# Fitting a minibinder to a Leptospira transposase

A surface rich in leucine, isoleucine, methionine and aromatic rings, interspersed with charged side chains, poses a twofold chemical problem. A binder must cover the hydrocarbon with groups of matching shape while giving partners to the polar groups it screens from water. Our target, an IS116/IS110/IS902 domain transposase from Leptospira weilii, offers such a surface, mostly on helices.

Target sequence, possibly a single domain of the protein: MIVQAAWSLVRCQHGGKIKEFYQRLYVKKGAKKSIIATSRKMIEVLYTMIRTGNLFDSMPEETLNRKLAQYGLM

Starting minibinder, 94 residues: DKSLFERYLDLLAAEFGEFGIFLKEILESLDKEGNMEKGDEWLEKAMTDLDFVNSQIENAEKALKNSKSKNIKEFAKEFLEVLKLFKEYLEAEQ

Predicted structure:
Amino acid sequence: MIVQAAWSLVRCQHGGKIKEFYQRLYVKKGAKKSIIATSRKMIEVLYTMIRTGNLFDSMPEETLNRKLAQYGLM
Amino acid sequence: DKSLFERYLDLLAAEFGEFGIFLKEILESLDKEGNMEKGDEWLEKAMTDLDFVNSQIENAEKALKNSKSKNIKEFAKEFLEVLKLFKEYLEAEQ
């Protein structure tokens, strides 16, 4: 799964779900700091997925432009 | 001309309603200005406003239900886990 692979790349070698990332931080930082750090991590992951095209399965530019035209965004 | 990244953000906003529009604003600011200012504004509201968190959960649930994209659905599932953490935190603070 491209999305699962991207999550694993951003998280440590344990990989896995965002909640597991939070739980590891919680042990050291408590709830507030851990939620904030987890949320910032999620935003970074999303940014990377969009920059690389992985969020949309490396959608060809022609397909992307066609979909945008259907929404009136071109 | 819009960059490929900007066009992907437009698609995100077009397909995911309020959830996508909010994400687009954060990611555009991060890309153009290199800072988390919009993200930090979101985080401040999520850490202090339970009604805001509940509305964000509703938006993410709509994206999960309505999206045909496997990768968007998986992201929405993970984002819901984070929103539940905010909700639990705020409920414990009350």
């Amino acid at each position: 799964m491209i999305v699962q692979a991207a999550w694993s790349l951003v998280r440590c070698q344990h990989g896995g779900k965002i909640k597991e990332f939070y739980q590891r931080l919680y042990v050291k930082k408590g709830a507030k700091k851990s939620i904030i750090a987890t949320s910032r991590k999620m935003i970074e992951v999303l940014y990377t997925m969009i920059r690389t095209g992985n969020l949309f399965d490396s959608m060809p530019e022609e397909t992307l432009n066609r979909k945008l035209a259907q929404y009136g965004l071109m | 001309d819009k960059s490929l990244f900007e066009r992907y953000l437009d698609l995100l906003a077009a397909e995911f309603g309020e959830f996508g529009i909010f994400l687009k604003e954060i990611l555009e600011s991060l890309d153009k200005e290199g800072n988390m200012e919009k993200g930090d504004e979101w985080l401040e509201k999520a850490m202090t406003d339970l009604d805001f968190v509940n509305s964000q959960i509703e938006n993410a649930e709509k994206a999960l239900k309505n999206s045909k994209s496997k990768n968007i659905k998986e992201f929405a599932k993970e984002f819901l886990e984070v929103l539940k953490l905010f909700k639990e935190y705020l409920e414990a603070e009350q």

All structures and binding outcomes here come from computation, not measurement.

The binder's first and fifth helices supply most of the starting contacts. Each mutant is compared with the parent sequence, meaning the best design so far. Swaps are always in the binder, and target residues are identified as such.

## N71D and E78Q

Introduced together, N to D at position 71 and E to Q at position 78 are a predicted setback for binding. Both lie in helix 5. N71 hydrogen-bonds to target D57 and the backbone of target N54. D71 gives up these bonds and, despite a new salt bridge to target R11, puts negative charge near D57. Q78 still touches target I18 but loses the bond to its backbone. Either change could be responsible, and neither is kept.

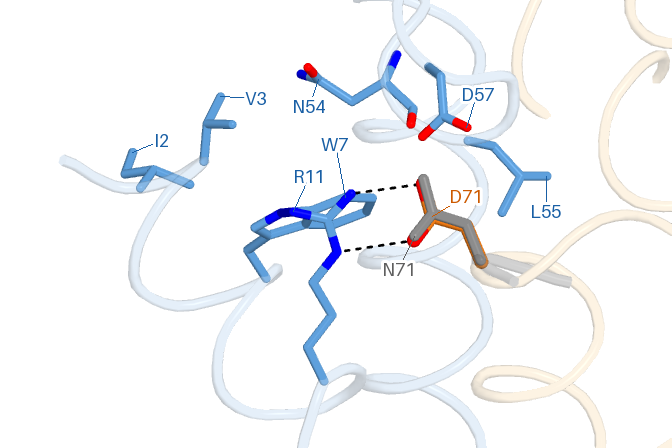
N to D at position 71 near target R11, N54 and D57, with the old side chain gray, the new one orange and target residues blue. In every panel, a dashed line is a polar contact in that particular model; the text counts only contacts that most of the models share.

## D40W

For D to W at position 40, the predicted effect on binding is strongly unfavorable. D40, in helix 3, forms a salt bridge with target R40. Tryptophan removes the charge and adds bulk, which may explain why the mutant cannot be placed reliably on the target. The parent sequence stays.

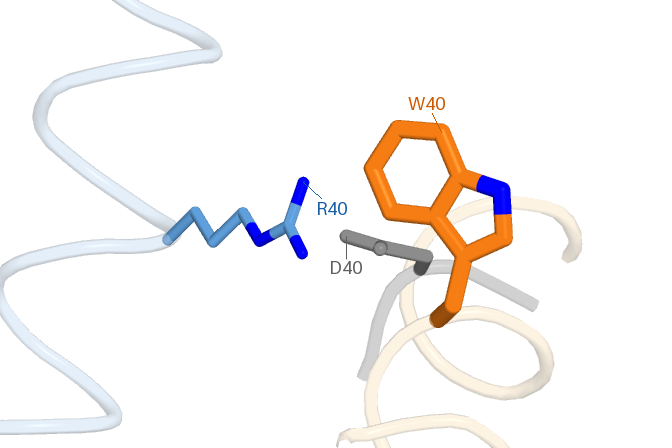
D to W at position 40 beside target R40.

## D10Y, D31N and E74N

With D to Y at position 10, D to N at position 31 and E to N at position 74, the binder is expected to bind much less strongly. D10 and E74 make little contact, but the loop residue D31 hydrogen-bonds to target Y47 and pairs with target R51. Asparagine cannot form that salt bridge. With the mutant's position uncertain, the cause remains open, and the swaps are dropped.

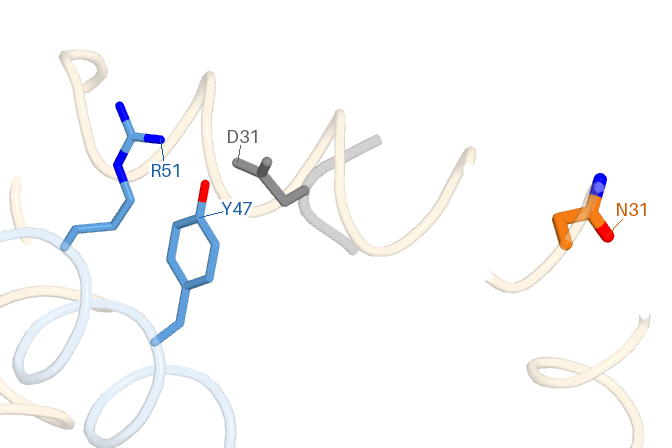
D to N at position 31, overlaid on the earlier design's pose, with target Y47 and R51.

## L11M and D40L

Comparing L to M at position 11 plus D to L at position 40 with the parent sequence, the predicted advantage goes heavily to the parent. L11, in helix 1, nestles among target F56, M59, L64, K67, L68 and Y71, where flexible methionine may fit less well. No dependable complex emerges. Position 40 has again lost its charge, so methionine need not be at fault.

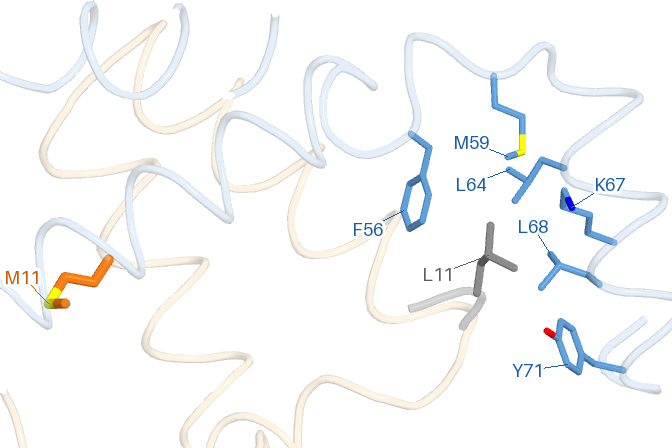
L to M at position 11, overlaid on the earlier design's pose, among target F56, M59, L64, L68 and Y71.

## F16Y and D31E

The mutant with F to Y at position 16 and D to E at position 31 wins on predicted affinity. F16, in helix 1, has no lasting contact, while Y16 grazes target F56. The longer E31 preserves the hydrogen bond to target Y47 and the salt bridge to target R51. Meanwhile, binder E15 gains a salt bridge to target K67 and a hydrogen bond to target Y71, so the benefit may be indirect. Both swaps enter the parent sequence.

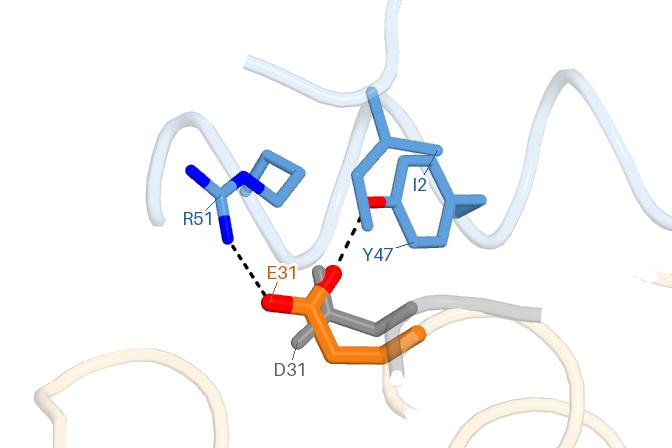
D to E at position 31 with target Y47 and R51.

## L4F and I72V

Per the model, L to F at position 4 with I to V at position 72 probably impairs recognition of the target. In helix 1, F4 adds target L64 to the existing contact with target E61. In helix 5, I72 meets target L55 and F56, but the shorter valine reaches only L55. Binder L27 and L43 also lose contacts. The losses seem to outweigh the gain, and the pair is discarded.

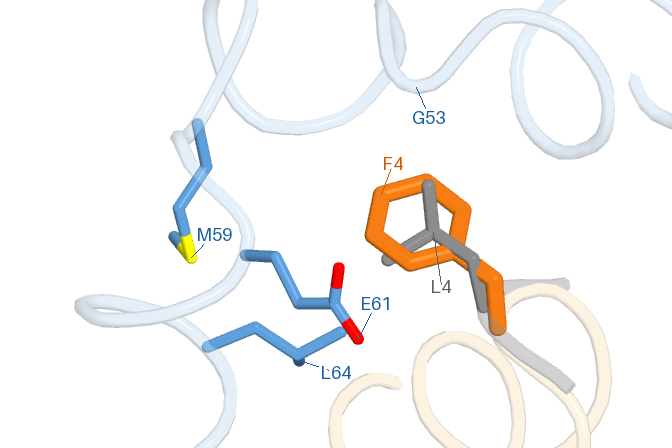
L to F at position 4 near target E61 and L64.

## E74A

Introduced alone, E to A at position 74 is predicted to be roughly neutral for binding. E74, in helix 5, has no steady partner, so little is lost by trimming it. Alanine touches target V10, apparently to little effect. The parent sequence keeps E74.

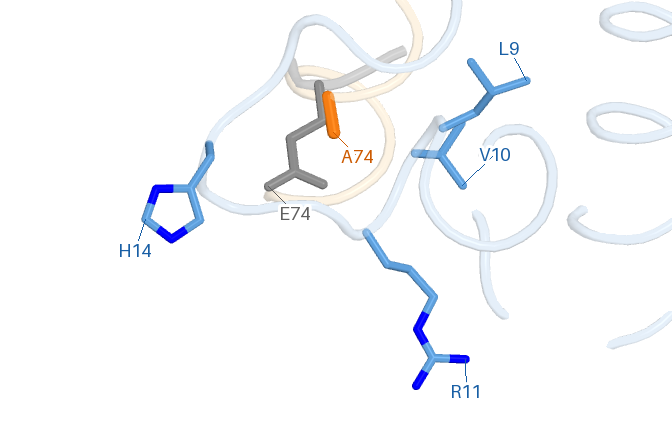
E to A at position 74 near target L9 and V10.

## Y8F, N59L and E78F

For Y to F at position 8, N to L at position 59 and E to F at position 78, the computed effect on binding is highly unfavorable. Phenylalanine lacks the hydroxyl that lets Y8, in helix 1, bond to the backbone of target M59. F78 brings a bulky ring to a position beside target I18, while N59 has no regular target contact. The mutant's placement is too doubtful to separate these effects, and it is set aside.

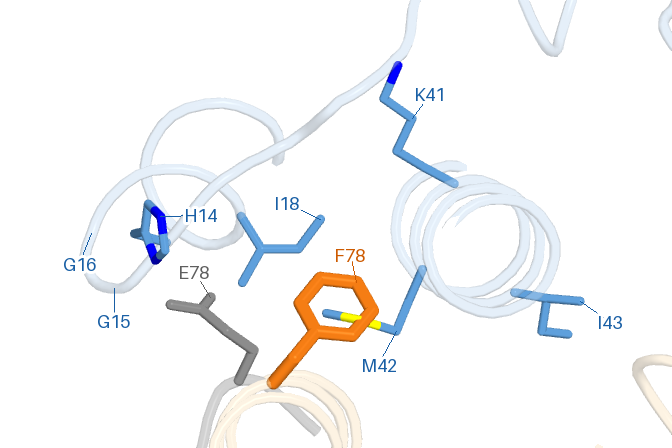
E to F at position 78, overlaid on the earlier design's pose, near target I18 and M42.

## A14G and E78D

Given A to G at position 14 and E to D at position 78, the binder is expected to bind less strongly. A14, in helix 1, rests against target Y71, and E78 against target I18. Both shortened residues only skim the target, and several other contacts disappear. Glycine may also loosen the helix. Neither swap is retained.

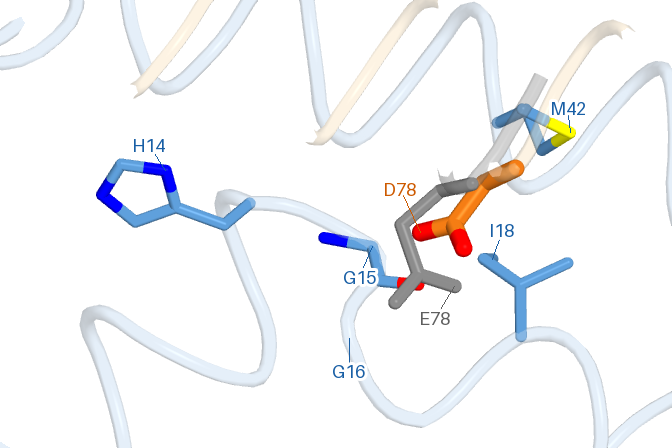
E to D at position 78 near target G15, G16, I18 and M42.

## F5L, F75D and V82F

When F to L at position 5, F to D at position 75 and V to F at position 82 face the parent sequence, the parent has a large predicted advantage. F5 lies against target Y47, I50 and R51. In helix 5, F75 covers target M42 and L46, and V82 meets target I18 and M42. Burying aspartate in such oily surroundings should be costly, but the other size changes could also matter, and the model finds no convincing arrangement.

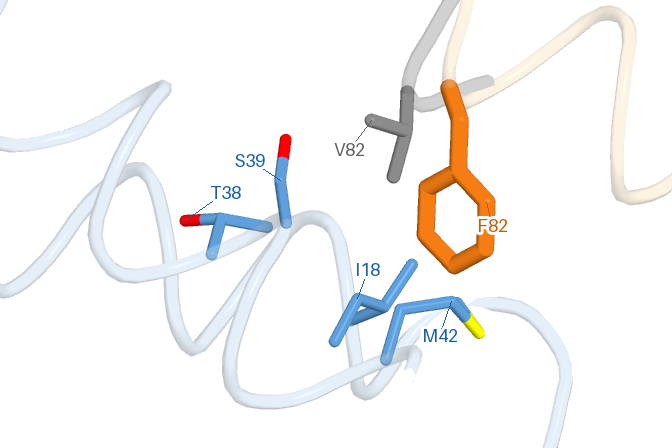
V to F at position 82, overlaid on the earlier design's pose, near target I18 and M42.

## A14G, F79K and L85F

The mutant with A to G at position 14, F to K at position 79 and L to F at position 85 loses heavily on predicted affinity. It removes the methyl facing target Y71, puts a charge where F79 meets target M42, and enlarges the helix 5 residue lying against target Y22 and I35. Any of these might explain its uncertain placement. The parent sequence stands.

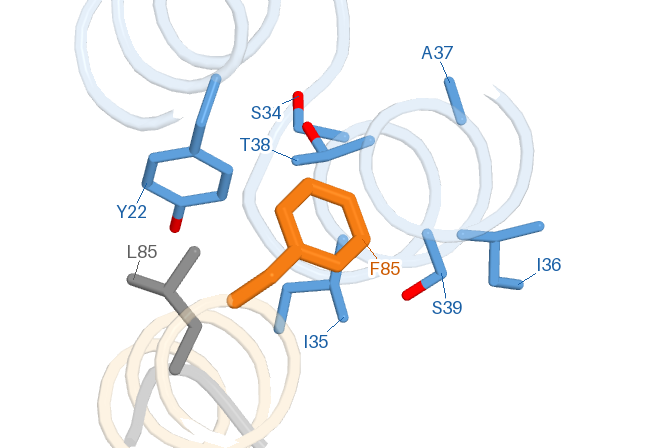
L to F at position 85, overlaid on the earlier design's pose, near target Y22 and I35.

## L9V

According to the model, L to V at position 9 probably enhances recognition of the target. L9, in helix 1, presses against target I50, which valine only brushes. Binder L12 now reaches target L55, and binder K2 bonds to the backbone of target L73. However, F5 loses contacts and Y8 loses its backbone hydrogen bond. The smaller residue may let the helix settle differently, though the contacts do not clearly explain the gain. V9 joins the parent sequence.

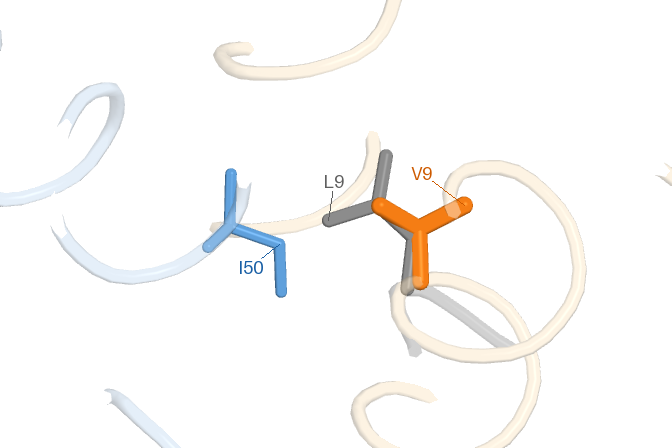
L to V at position 9 beside target I50.

## F5G, W42R and L85M

Introduced together, F to G at position 5, W to R at position 42 and L to M at position 85 are a major predicted setback. Glycine removes the ring touching target I50. Arginine replaces a large helix 3 aromatic that just reaches target S39, and methionine alters the shape facing target Y22 and I35. Without a trustworthy complex we cannot divide the blame. None is kept.

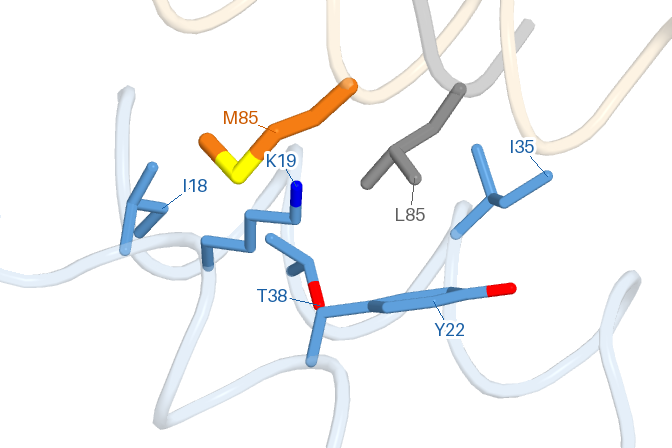
L to M at position 85, overlaid on the earlier design's pose, near target Y22 and I35.

## Y8F, V82F and Y89D

For Y to F at position 8, V to F at position 82 and Y to D at position 89, the modelled effect is very unfavorable. Y8 already lacks its hydrogen bond in this parent, so that loss is an unlikely explanation. F82 may crowd target I18, and D89 removes the helix 5 ring covering target K32 and I35. The binding geometry is unresolved, and the parent sequence remains.

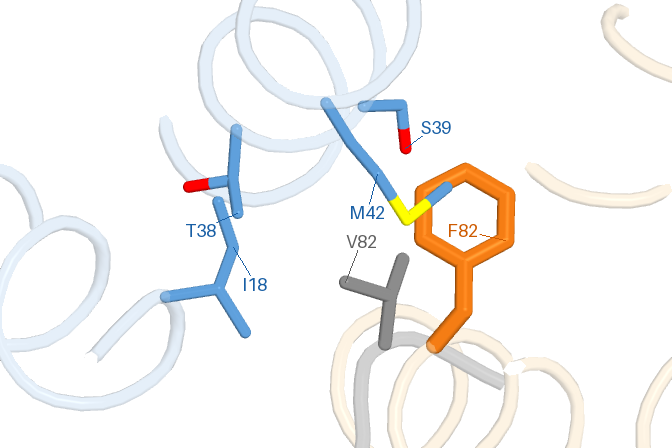
V to F at position 82, overlaid on the earlier design's pose, with target I18, T38, S39 and M42.

## Y8M, V9M and F79K

With Y to M at position 8, V to M at position 9 and F to K at position 79, the binder is predicted to bind far less strongly. M8 lacks the ring that meets target I50, G53, F56 and L64. M9 restores bulk near target I50, and K79 again brings charge toward target M42. Each is a plausible cost, but no reliable structure distinguishes them. All are dropped.

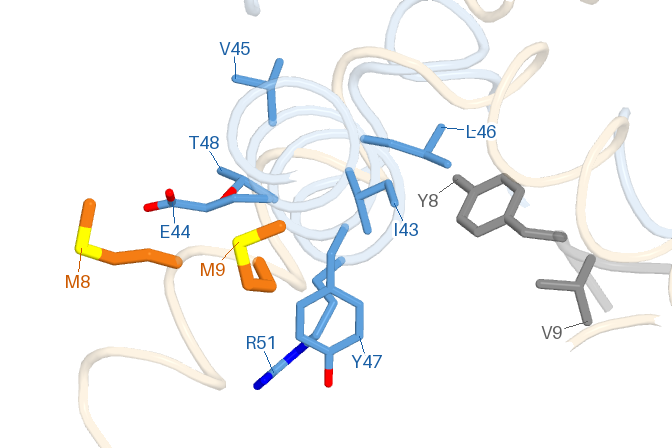
Y to M at position 8 and V to M at position 9, overlaid on the earlier design's pose, with target L46, Y47 and R51.

## L27A, L30T and E31D

Comparing L to A at position 27, L to T at position 30 and E to D at position 31 with the parent sequence, the predicted advantage goes to the mutant. L27, in helix 2, contacts target L46, Y47 and I50, whereas alanine scarcely reaches the latter two. In the following loop, T30 maintains contact with target Y47, while D31 lacks the hydrogen bond E31 makes to it.

However, binder F5 regains target Y47 and R51, and binder L12 gains target I50. Reduced bulk may let helix 1 fit better, though no single swap can be credited. All three carry forward.

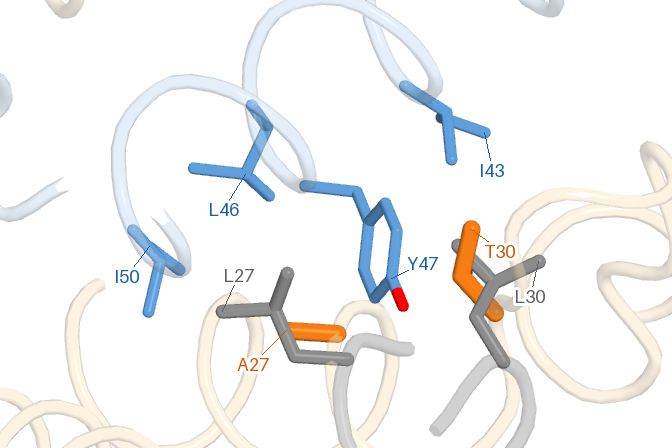
L to A at position 27 and L to T at position 30 near target L46, Y47 and I50.

## Y8W

Against the parent sequence, the mutant with Y to W at position 8 roughly ties on predicted affinity. Tryptophan keeps the contacts with target I50, G53, F56 and L64 and adds M59. The site seems to accommodate a larger ring without rewarding it, so Y8 stays.

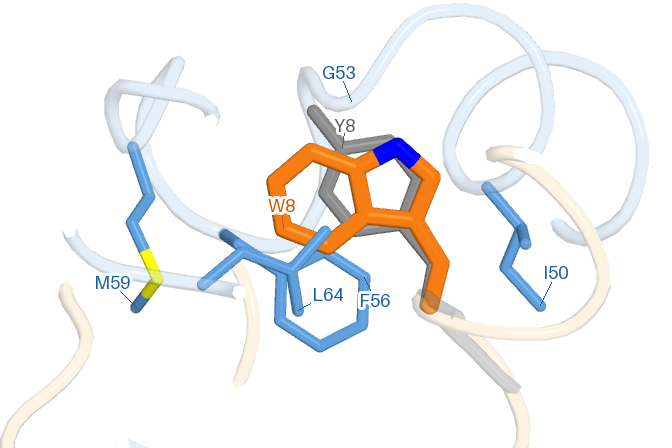
Y to W at position 8 among target I50, G53, F56, M59 and L64.

## M36L and V82T

Per the model, M to L at position 36 with V to T at position 82 probably impairs recognition severely. The loop residue M36 lies against target R40 and I43, which the shorter leucine hardly reaches. Threonine resembles valine in shape but is polar, and it leaves target I18 and M42 for S39. Binder Y8 and L12 also lose target I50. Poorer hydrophobic coverage is a likely cause, and neither swap is kept.

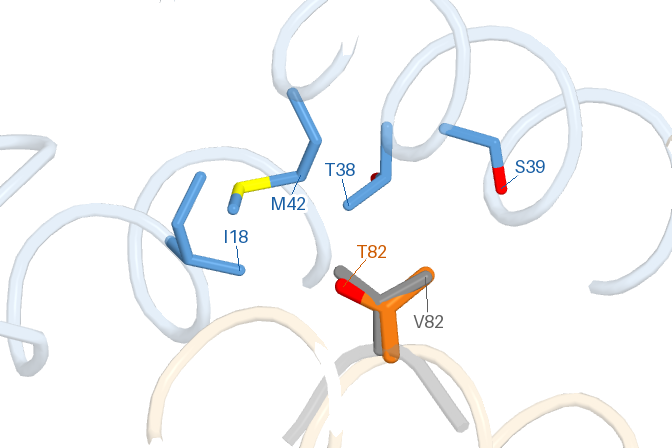
V to T at position 82 with target I18, S39 and M42.

## The resulting design

The best design carries L to V at position 9, F to Y at position 16, L to A at position 27 and L to T at position 30, with position 31 back to aspartate. It is predicted to bind far better than the start, and its interface is modelled with confidence.

Final sequence: DKSLFERYVDLLAAEYGEFGIFLKEIAESTDKEGNMEKGDEWLEKAMTDLDFVNSQIENAEKALKNSKSKNIKEFAKEFLEVLKLFKEYLEAEQ

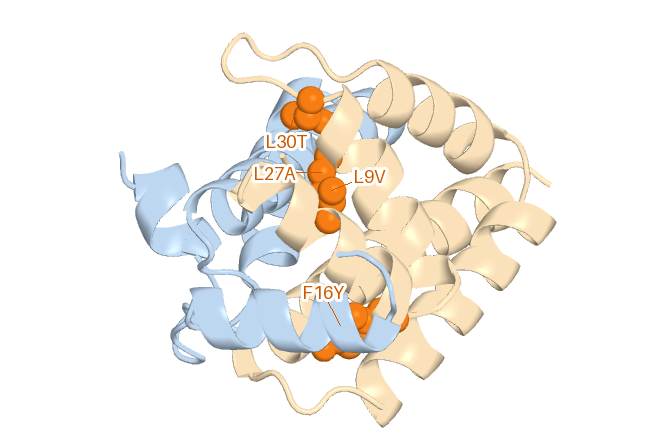
The whole final complex, with the target pale blue, the binder pale orange and side chains that differ from the start as orange spheres.

## What the predictions favor

The predictions favor broad hydrophobic coverage from two binder helices. In helix 1, F5, an aromatic at position 8, L11 and L12 cover the target surface from Y47 to Y71. In helix 5, I72, F75, F79, V82, L85 and Y89 follow target L55, F56, M42, I18 and I35. Smaller residues are preferred at position 9 and, as a group, at 27, 30 and 31.

Polar partners complete the fit: binder D40 with target R40, R7 with target E61, E15 with target K67, and neutral N71 with target N54 and D57.

The predictions argue against replacing D40 with a hydrophobic residue. More tentatively, because these swaps come in combinations, they discourage charges on the oily face of helix 5, bulk or polarity at position 82, replacing E78, and glycine in helix 1.